# Nanobody replacements against a DUF4442 domain-containing protein

The target is a DUF4442 domain-containing protein from Actinomycetes.

Target sequence: MAATVPMAATLSIEFLETTAEHAVARLPDRPAYHNHVGGPHAGAMFTLAETASGAVVLAAFADRLSQAVPLAVRAEIGYRKLAMGPVTATARLGRPAADVIAELDRGERPEFPVTVAIRREDGAVTGEMSIVWTLRPNG

Starting nanobody, numbered sequentially along the chain like the target: EVKLVESGGGLVQPGGSLRLSCAASGSISSFDYVGWYRQTPGKQRDLVADINGDGYPYYGDSVKGRFTISRDNTKNTVYLQMNSLKPEDTAVYYCYGDKSIFDDYWGQGTQVTVSS

Co-folded model of the target and the binder:
């Protein structure tokens, strides 16, 4: 998972758990990612959330990756409580994977949401992303 | 304004169970997140569990597998079932609700003590 996403390796994102329904990824606390107040920069938080969403997408649709490419369509992120220290993103597939696969197998171009919560070490939600993905058939 | 009132705390032996309740004076369906934090003396509050508007629970690592959060929107109540309690679970437990990025609501807290 991490080895196929160079940006995740660049930010030292740790993949703690990945299933077909959810993924958990962590952004370590490093000065290179800090904003002007010593918390993770909003862009690093966006990257963490997008990366976690991509992890669940790759896992859920692993058996279709030779036939279609997953692509992010659009994303919205809200920054909530102040982020300090390392942060952890939990991404969840917003539709059953089987329904998305059935649409793809019928020759459609499915879209599906992934939701992501970003939490600091005390558990408080510091950010929330809604991101829509598609599976674009090859050829 | 929404008030949150906890109940169900108390003294329990290690390995025992407690069920905490949090009654809201308004609709809990308006919260983006509703749940429980706990605090021991000298430490900041840490998330125990919360549940979002879609019903997805999230648990802190130290309670995963032992605690279950649920909500009853018709009773405007959030529950925390605490099983296999350990002395480390001793804390003041706070109900909280998060309606927007600026609006946090906190209960007064209920003491849970796990001791033989």
């Amino acid at each position: 998972m991490a080895a196929t996403v160079p940006m995740a390796a660049t930010l030292s994102i740790e993949f703690l758990e990945t299933t077909a329904e959810h993924a958990v990824a962590r952004l370590p606390d490093r000065p290179a990612y800090h904003n002007h107040v010593g918390g993770p920069h909003a862009g690093a938080m966006f990257t963490l959330a997008e990366t976690a969403s991509g992890a669940v997408v790759l896992a859920a649709f692993a058996d279709r990756l030779s036939q279609a490419v997953p692509l992010a369509v659009r994303a919205e992120i809200g920054y909530r409580k102040l982020a300090m220290g390392p942060v952890t993103a939990t991404a969840r597939l917003g539709r059953p994977a089987a329904d998305v696969i059935a649409e793809l197998d019928r020759g459609e171009r499915p879209e599906f949401p992934v939701t992501v919560a970003i939490r600091r070490e005390d558990g408080a939600v510091t950010g929330e992303m809604s991101i829509v993905w598609t599976l674009r058939p090859n050829g | 304004e929404v008030k949150l009132v906890e109940s169900g705390g108390g003294l329990v032996q290690p390995g025992g169970s407690l069920r905490l309740s949090c009654a809201a004076s308004g609709s809990i369906s308006s919260f983006d997140y509703v749940g429980w934090y706990r605090q021991t003396p000298g430490k900041q509050r840490d998330l125990v569990a919360d549940i979002n508007g879609d019903g997805y629970p999230y648990y802190g690592d130290s309670v995963k597998g032992r605690f279950t959060i649920s909500r009853d929107n018709t009773k405007n109540t959030v529950y925390l079932q605490m099983n296999s309690l350990k002395p480390e679970d001793t804390a003041v437990y706070y109900c909280y609700g998060d309606k927007s990025i600026f609006d946090d609501y906190w209960g007064q807290g209920t003491q849970v003590t796990v001791s033989s």

All structures and binding effects described here are computed rather than measured.

## Round 1: Y58F/S100G/I101P

In the binder, Y58 of CDR2 packs against target R119. In CDR3, S100 grazes target R80 and I101 packs against it. The predicted consequence of Y58F/S100G/I101P for complex formation is a gain, and the variant becomes the parent, the best design so far.

F58 keeps the R119 contact, G100 still grazes R80, and P101 lightly touches target Y79 and R80. The contacts show no obvious gain. Glycine and proline may favor a suitable CDR3 turn, but no replacement is isolated.

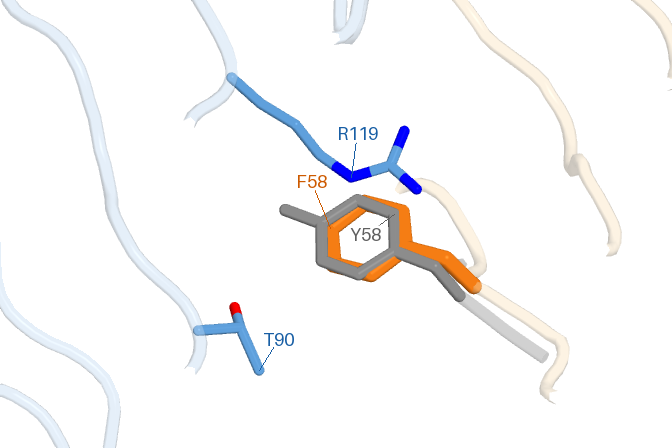
Y58F beside target T90 and R119, with the old side chain in gray, the new one in orange and target residues in blue. Here and below, any dashes link polar atoms that lie close in one sampled model; the discussion ignores those that don't recur across predictions.

## Round 2: D50K/G100R

Binder D50, in CDR2, forms a salt bridge with target R119, while G100 lies at the edge of target R80. If D50K/G100R is introduced, binding is predicted to weaken greatly, and the parent is kept.

The variant has no reliable placement on the target. Both replacements put positive charge near an arginine, and one removes a salt bridge, so repulsion is a plausible cause.

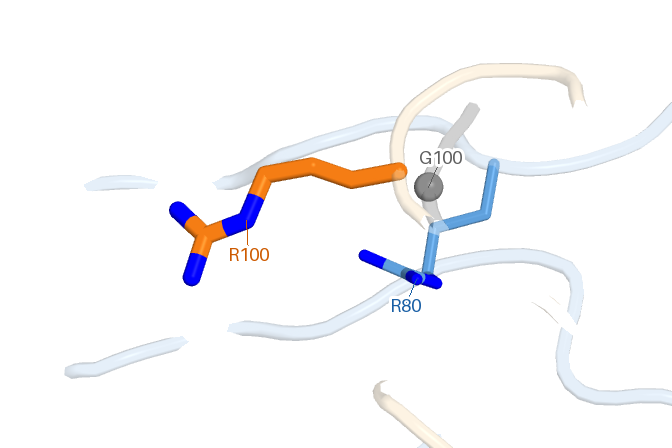
G100R near target R80, with the variant superposed on the parent's pose.

## Round 3: D98E/F102D

In CDR3, binder D98 forms salt bridges with target R80 and K81. Binder F102 packs against both and makes a backbone hydrogen bond with R80. Overall, D98E/F102D pushes predicted binding upward, and both replacements are carried forward.

E98 bridges only to R80, D102 makes no persistent contact, and binder Y96 loses a hydrogen bond to K81. These losses do not explain the gain, although extra negative charge may suit this basic target loop.

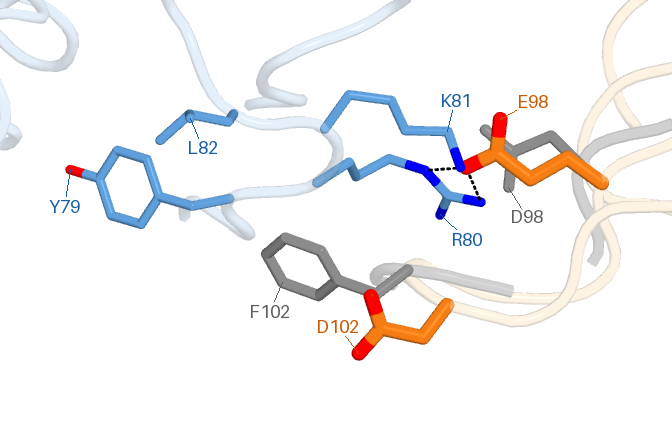
D98E and F102D with target Y79, R80, K81 and L82.

## Round 4: D32F/F58V

Binder D32, in CDR1, both packs against target R80 and forms a salt bridge with it, while F58 rests on target R119. D32F/F58V is flagged for a large loss in predicted affinity and is discarded.

F32 and V58 still pack against their respective arginines, and binder D54 gains a salt bridge with target R92. This apparently cannot make up for losing the charge at 32, the ring at 58, or both.

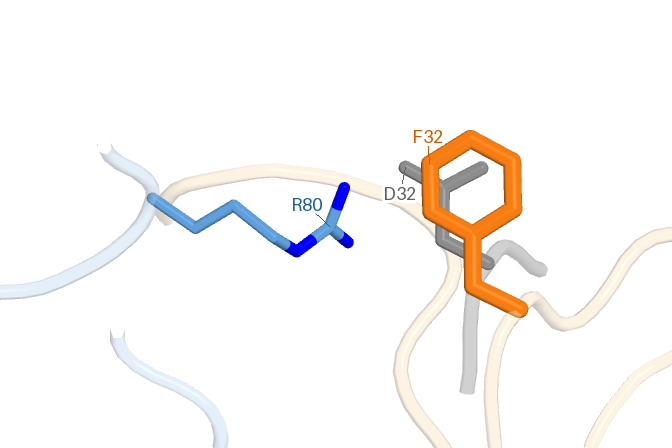
D32F beside target R80.

## Round 5: D32Y/Y33R

Next to the pair formed by binder D32 and target R80, binder Y33 packs against target V125 and E128 and hydrogen-bonds to E128. For D32Y/Y33R, the computed effect on complex formation is a large loss, so the parent stands.

Y32 touches R80 but cannot form a salt bridge. R33 keeps the V125 contact and pairs with E128, yet also approaches target R119. Repulsion there, together with the lost bridge at 32, probably outweighs the new ion pair.

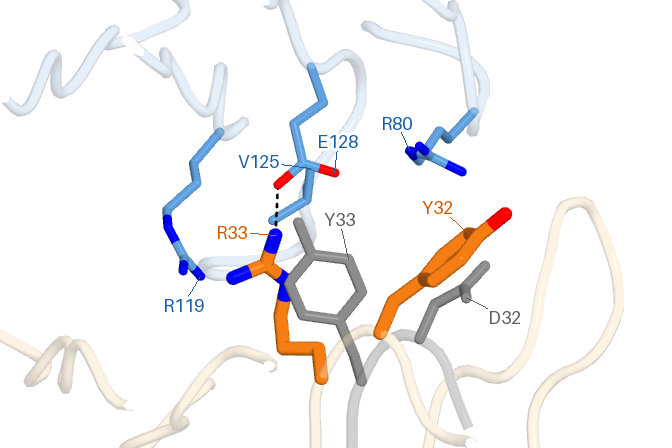
Y33R and D32Y with target R80, R119, V125 and E128.

## Round 6: D50S/Y96W

Binder D50 pairs with target R119, and Y96 in CDR3 only brushes target K81. If D50S/Y96W is introduced, binding is expected to fall sharply, and the variant is dropped.

No dependable pose emerges. Serine removes the salt bridge without adding positive charge, which suggests that the acid itself matters, although the bulk of W96 could also interfere.

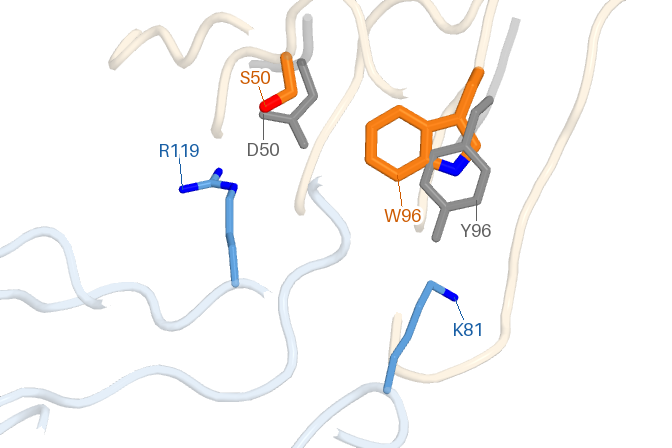
D50S and Y96W with target K81 and R119.

## Round 7: Y33G/F58V

Two binder rings are replaced: Y33, which lies on target V125 and E128, and F58, which lies on target R119. Y33G/F58V pushes predicted binding far downward, leaving the parent unchanged.

The binder shifts, with G33 grazing target R80 and V58 contacting target A117, R119 and V125. Binder D50 trades R119 for R80, packs on V125 and comes near the like-charged E128. The bridge from binder D32 to R80 disappears, as does the backbone hydrogen bond between framework L47 and target D122. The rings likely help hold the binder in register.

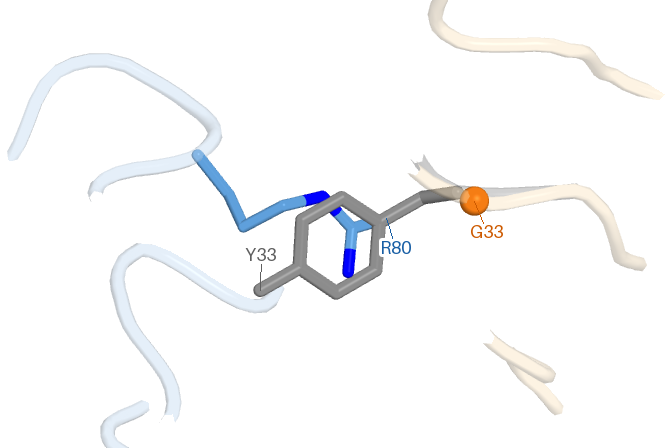
Y33G near target R80, with the parent superposed on the variant's pose.

## Round 8: D50G/F58W/D104L

Binder D50 and F58 both engage target R119, while D104 in CDR3 forms a salt bridge with target K81. D50G/F58W/D104L is flagged for a steep drop in computed affinity and is not retained.

The complex cannot be modelled with confidence. Removing two bridging acids is a likely cause, and the larger ring at 58 cannot be judged separately.

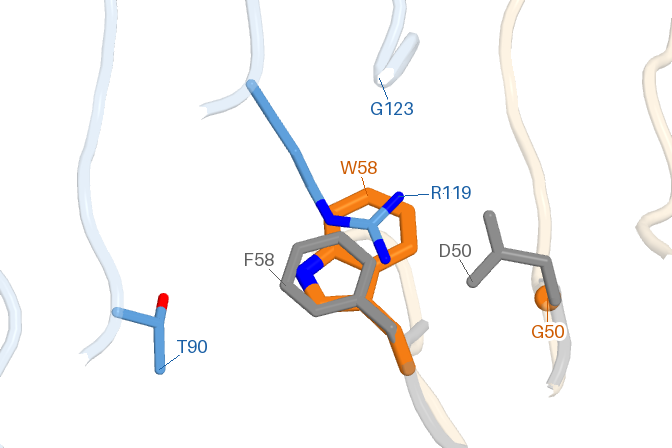
F58W and D50G with target T90, R119 and G123, the variant being superposed on the parent's pose.

## Round 9: F58E/G100W

Binder F58 packs against target R119, and G100 makes marginal contact with target R80. The predicted consequence of F58E/G100W is a loss of binding, and the parent remains.

E58 packs against R119 without forming a salt bridge. W100 packs against R80 while binder D32 ceases to, suggesting competition for that arginine. Target K81 gains a hydrogen bond from binder Y96 and a salt bridge from binder E98, apparently without compensating.

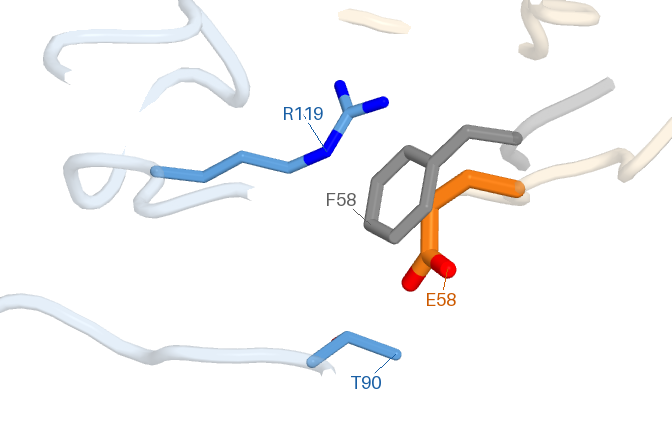
F58E with target T90 and R119.

## Round 10: D32Y/Y33H/D104E

Binder D32 and D104 pair with target R80 and K81, respectively, and Y33 covers target V125 and E128. If D32Y/Y33H/D104E is introduced, modelled binding becomes much weaker, so the variant is set aside.

Its placement is uncertain. Because E104 preserves the charge, suspicion falls more on the lost acid and smaller ring in CDR1, though side-chain length at 104 may also matter.

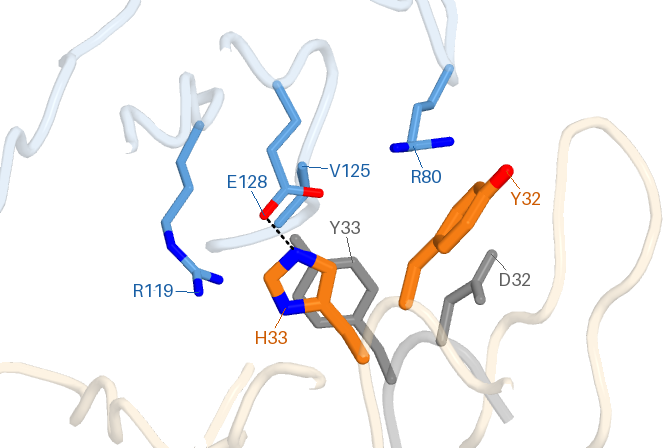
Y33H and D32Y with target R80, R119, V125 and E128.

## Round 11: Y33K/D104S

Binder Y33 hydrogen-bonds to target E128 and packs on V125, while D104 pairs with target K81. Y33K/D104S drives predicted binding steeply downward, and the parent is kept.

No credible pose is obtained. Lysine could in principle pair with E128, but it lacks a flat packing face and may be repelled by target R119. Serine also gives up the K81 salt bridge.

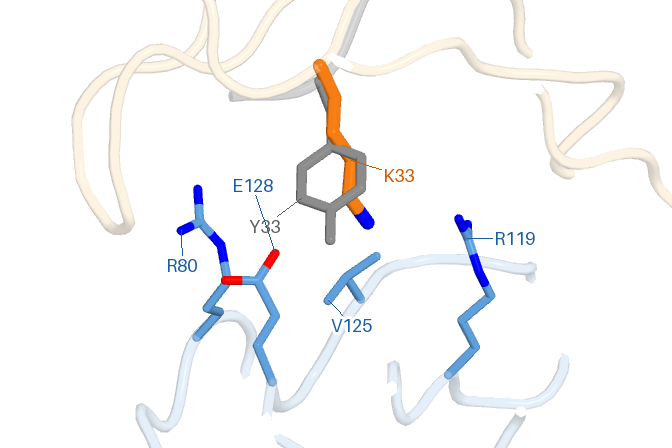
Y33K with target R80, R119, V125 and E128, the variant being superposed on the parent's pose.

## Round 12: Y33F/P101V

Binder Y33 offers its hydroxyl to target E128, and P101 lightly touches target R80. Y33F/P101V is flagged for a major loss in predicted affinity and is not carried forward.

F33 packs against target R80, V125 and E128, V101 packs against R80, and binder Y96 and E98 regain their bonds to target K81. These added contacts do not account for the result. The missing hydrogen bond to E128, the loss of proline's backbone constraint, or both may be responsible.

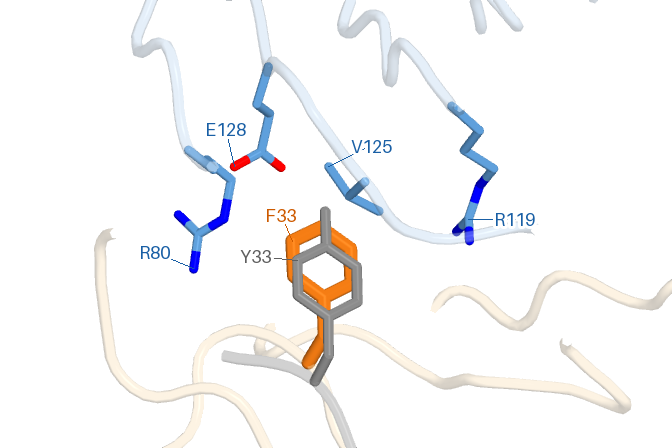
Y33F with target R80, R119, V125 and E128.

## Round 13: D32P/E98L/D104G

Binder D32 and E98 form salt bridges with target R80, and D104 forms one with target K81. The computed consequence of D32P/E98L/D104G for complex formation is a severe loss, and the parent stays.

The binder finds no well-defined position. All three acids that pair with this basic loop are gone, which probably suffices, although proline and glycine may also distort the binder's loops.

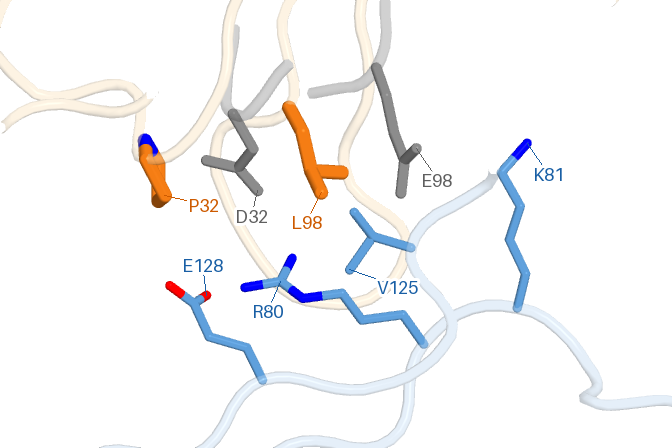
E98L and D32P with target R80, K81, V125 and E128.

## Round 14: F58M/D104Y

Binder F58 rests against target R119, and D104 pairs with target K81. If F58M/D104Y is introduced, binding is predicted to weaken, so neither replacement is kept.

M58 packs against target T90 as well as R119, while Y104 only grazes K81. Binder Y96 and E98 pick up bonds to K81, which may soften the loss of the acid at 104.

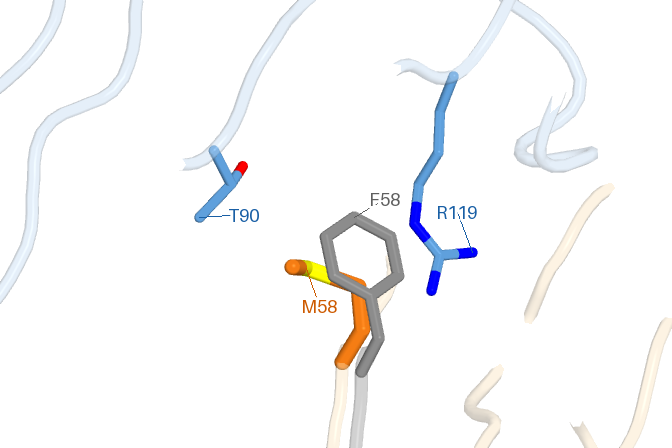
F58M with target T90 and R119.

## Round 15: F58L/E98D/D104S

Binder F58 contacts target R119, while E98 and D104 bridge to target R80 and K81, respectively. F58L/E98D/D104S pushes expected binding far downward, and the parent is retained.

The modelled arrangement is unreliable. Aspartate at 98 supported an interface in earlier designs, so losing the ring at 58 and the charge at 104 seems the likelier explanation.

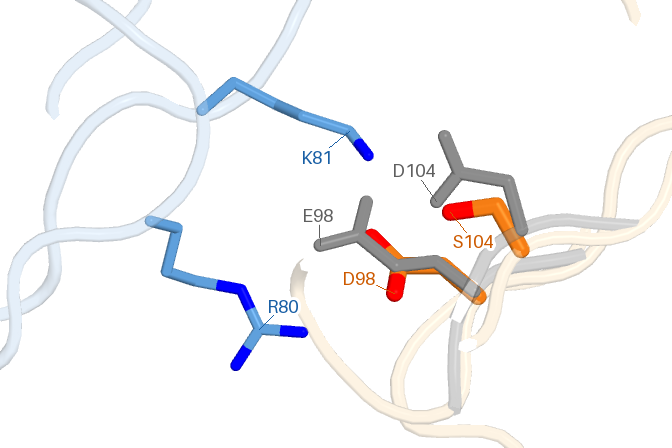
E98D and D104S with target R80 and K81, the variant being superposed on the parent's pose.

## Round 16: V34I/P57I

Neither binder V34 in CDR1 nor P57 in CDR2 makes sustained contact with the target. V34I/P57I is flagged for a gain in predicted affinity and becomes the parent.

Neither isoleucine makes sustained contact either, so any benefit is presumably indirect. Position 34 follows Y33, and 57 lies between Y56 and F58, so altered internal packing or backbone geometry may position these binder rings better.

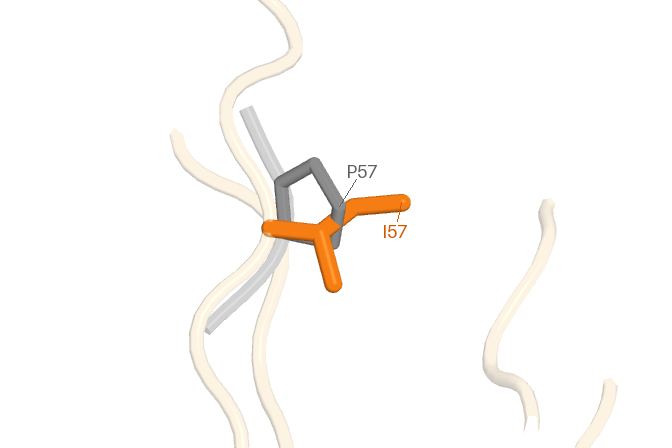
P57I, with no target residue close enough to be drawn.

## Round 17: Y56N/F58Y/Y96L

In CDR2, binder Y56 packs against target R92 and F58 against target R119, while Y96 in CDR3 skims target K81. For Y56N/F58Y/Y96L, the predicted effect on complex formation is a large loss, and the parent is kept.

N56 and L96 make no lasting contact, Y58 still packs against R119, and binder E98 gains a bridge to K81. Since Y58 merely restores the starting residue, the lost packing on R92 is a plausible cause, though it is not isolated.

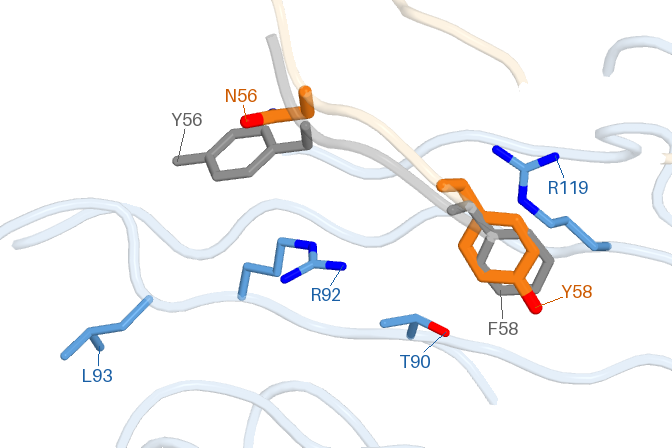
F58Y and Y56N with target T90, R92, L93 and R119.

## The resulting design and the target's preferences

The best design comes from round 16 and carries V34I/P57I/Y58F/D98E/S100G/I101P/F102D. It is predicted to bind far better than the starting nanobody, with moderate confidence in the modelled interface.

Final sequence: EVKLVESGGGLVQPGGSLRLSCAASGSISSFDYIGWYRQTPGKQRDLVADINGDGYIFYGDSVKGRFTISRDNTKNTVYLQMNSLKPEDTAVYYCYGEKGPDDDYWGQGTQVTVSS

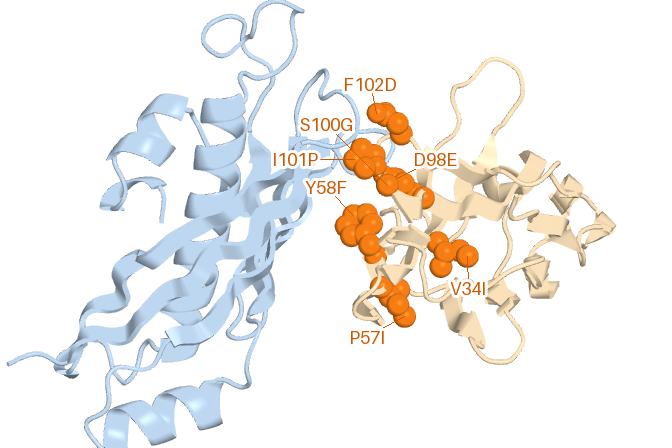
The whole final complex, with the target in pale blue, the binder in pale orange and side chains that differ from the start as orange spheres.

The predictions favor acidic side chains facing the target's basic residues: binder D32 and E98 at R80, D104 at K81, and D50 at R119. They also favor aromatic rings against the target's strands and adjoining loop, with binder Y56 on R92, F58 on R119, and Y33 on V125 and E128, where its hydroxyl makes a hydrogen bond. Binder P101 packs against target R80 and makes a backbone hydrogen bond to K81. Framework L47 packs against target G123 and shares a backbone hydrogen bond with D122.

Every round changes several residues, so these preferences are inferred from combinations. The predictions disfavor removing the acids at binder positions 32, 50 and 104, replacing the tyrosine at 33, losing the rings at 56 or 58, and placing positive charge near target R80 or R119. Extra contacts do not reliably compensate for such changes. The computed gains instead come with a remodelled CDR3, conservative interface replacements and changes just behind the contacting rings.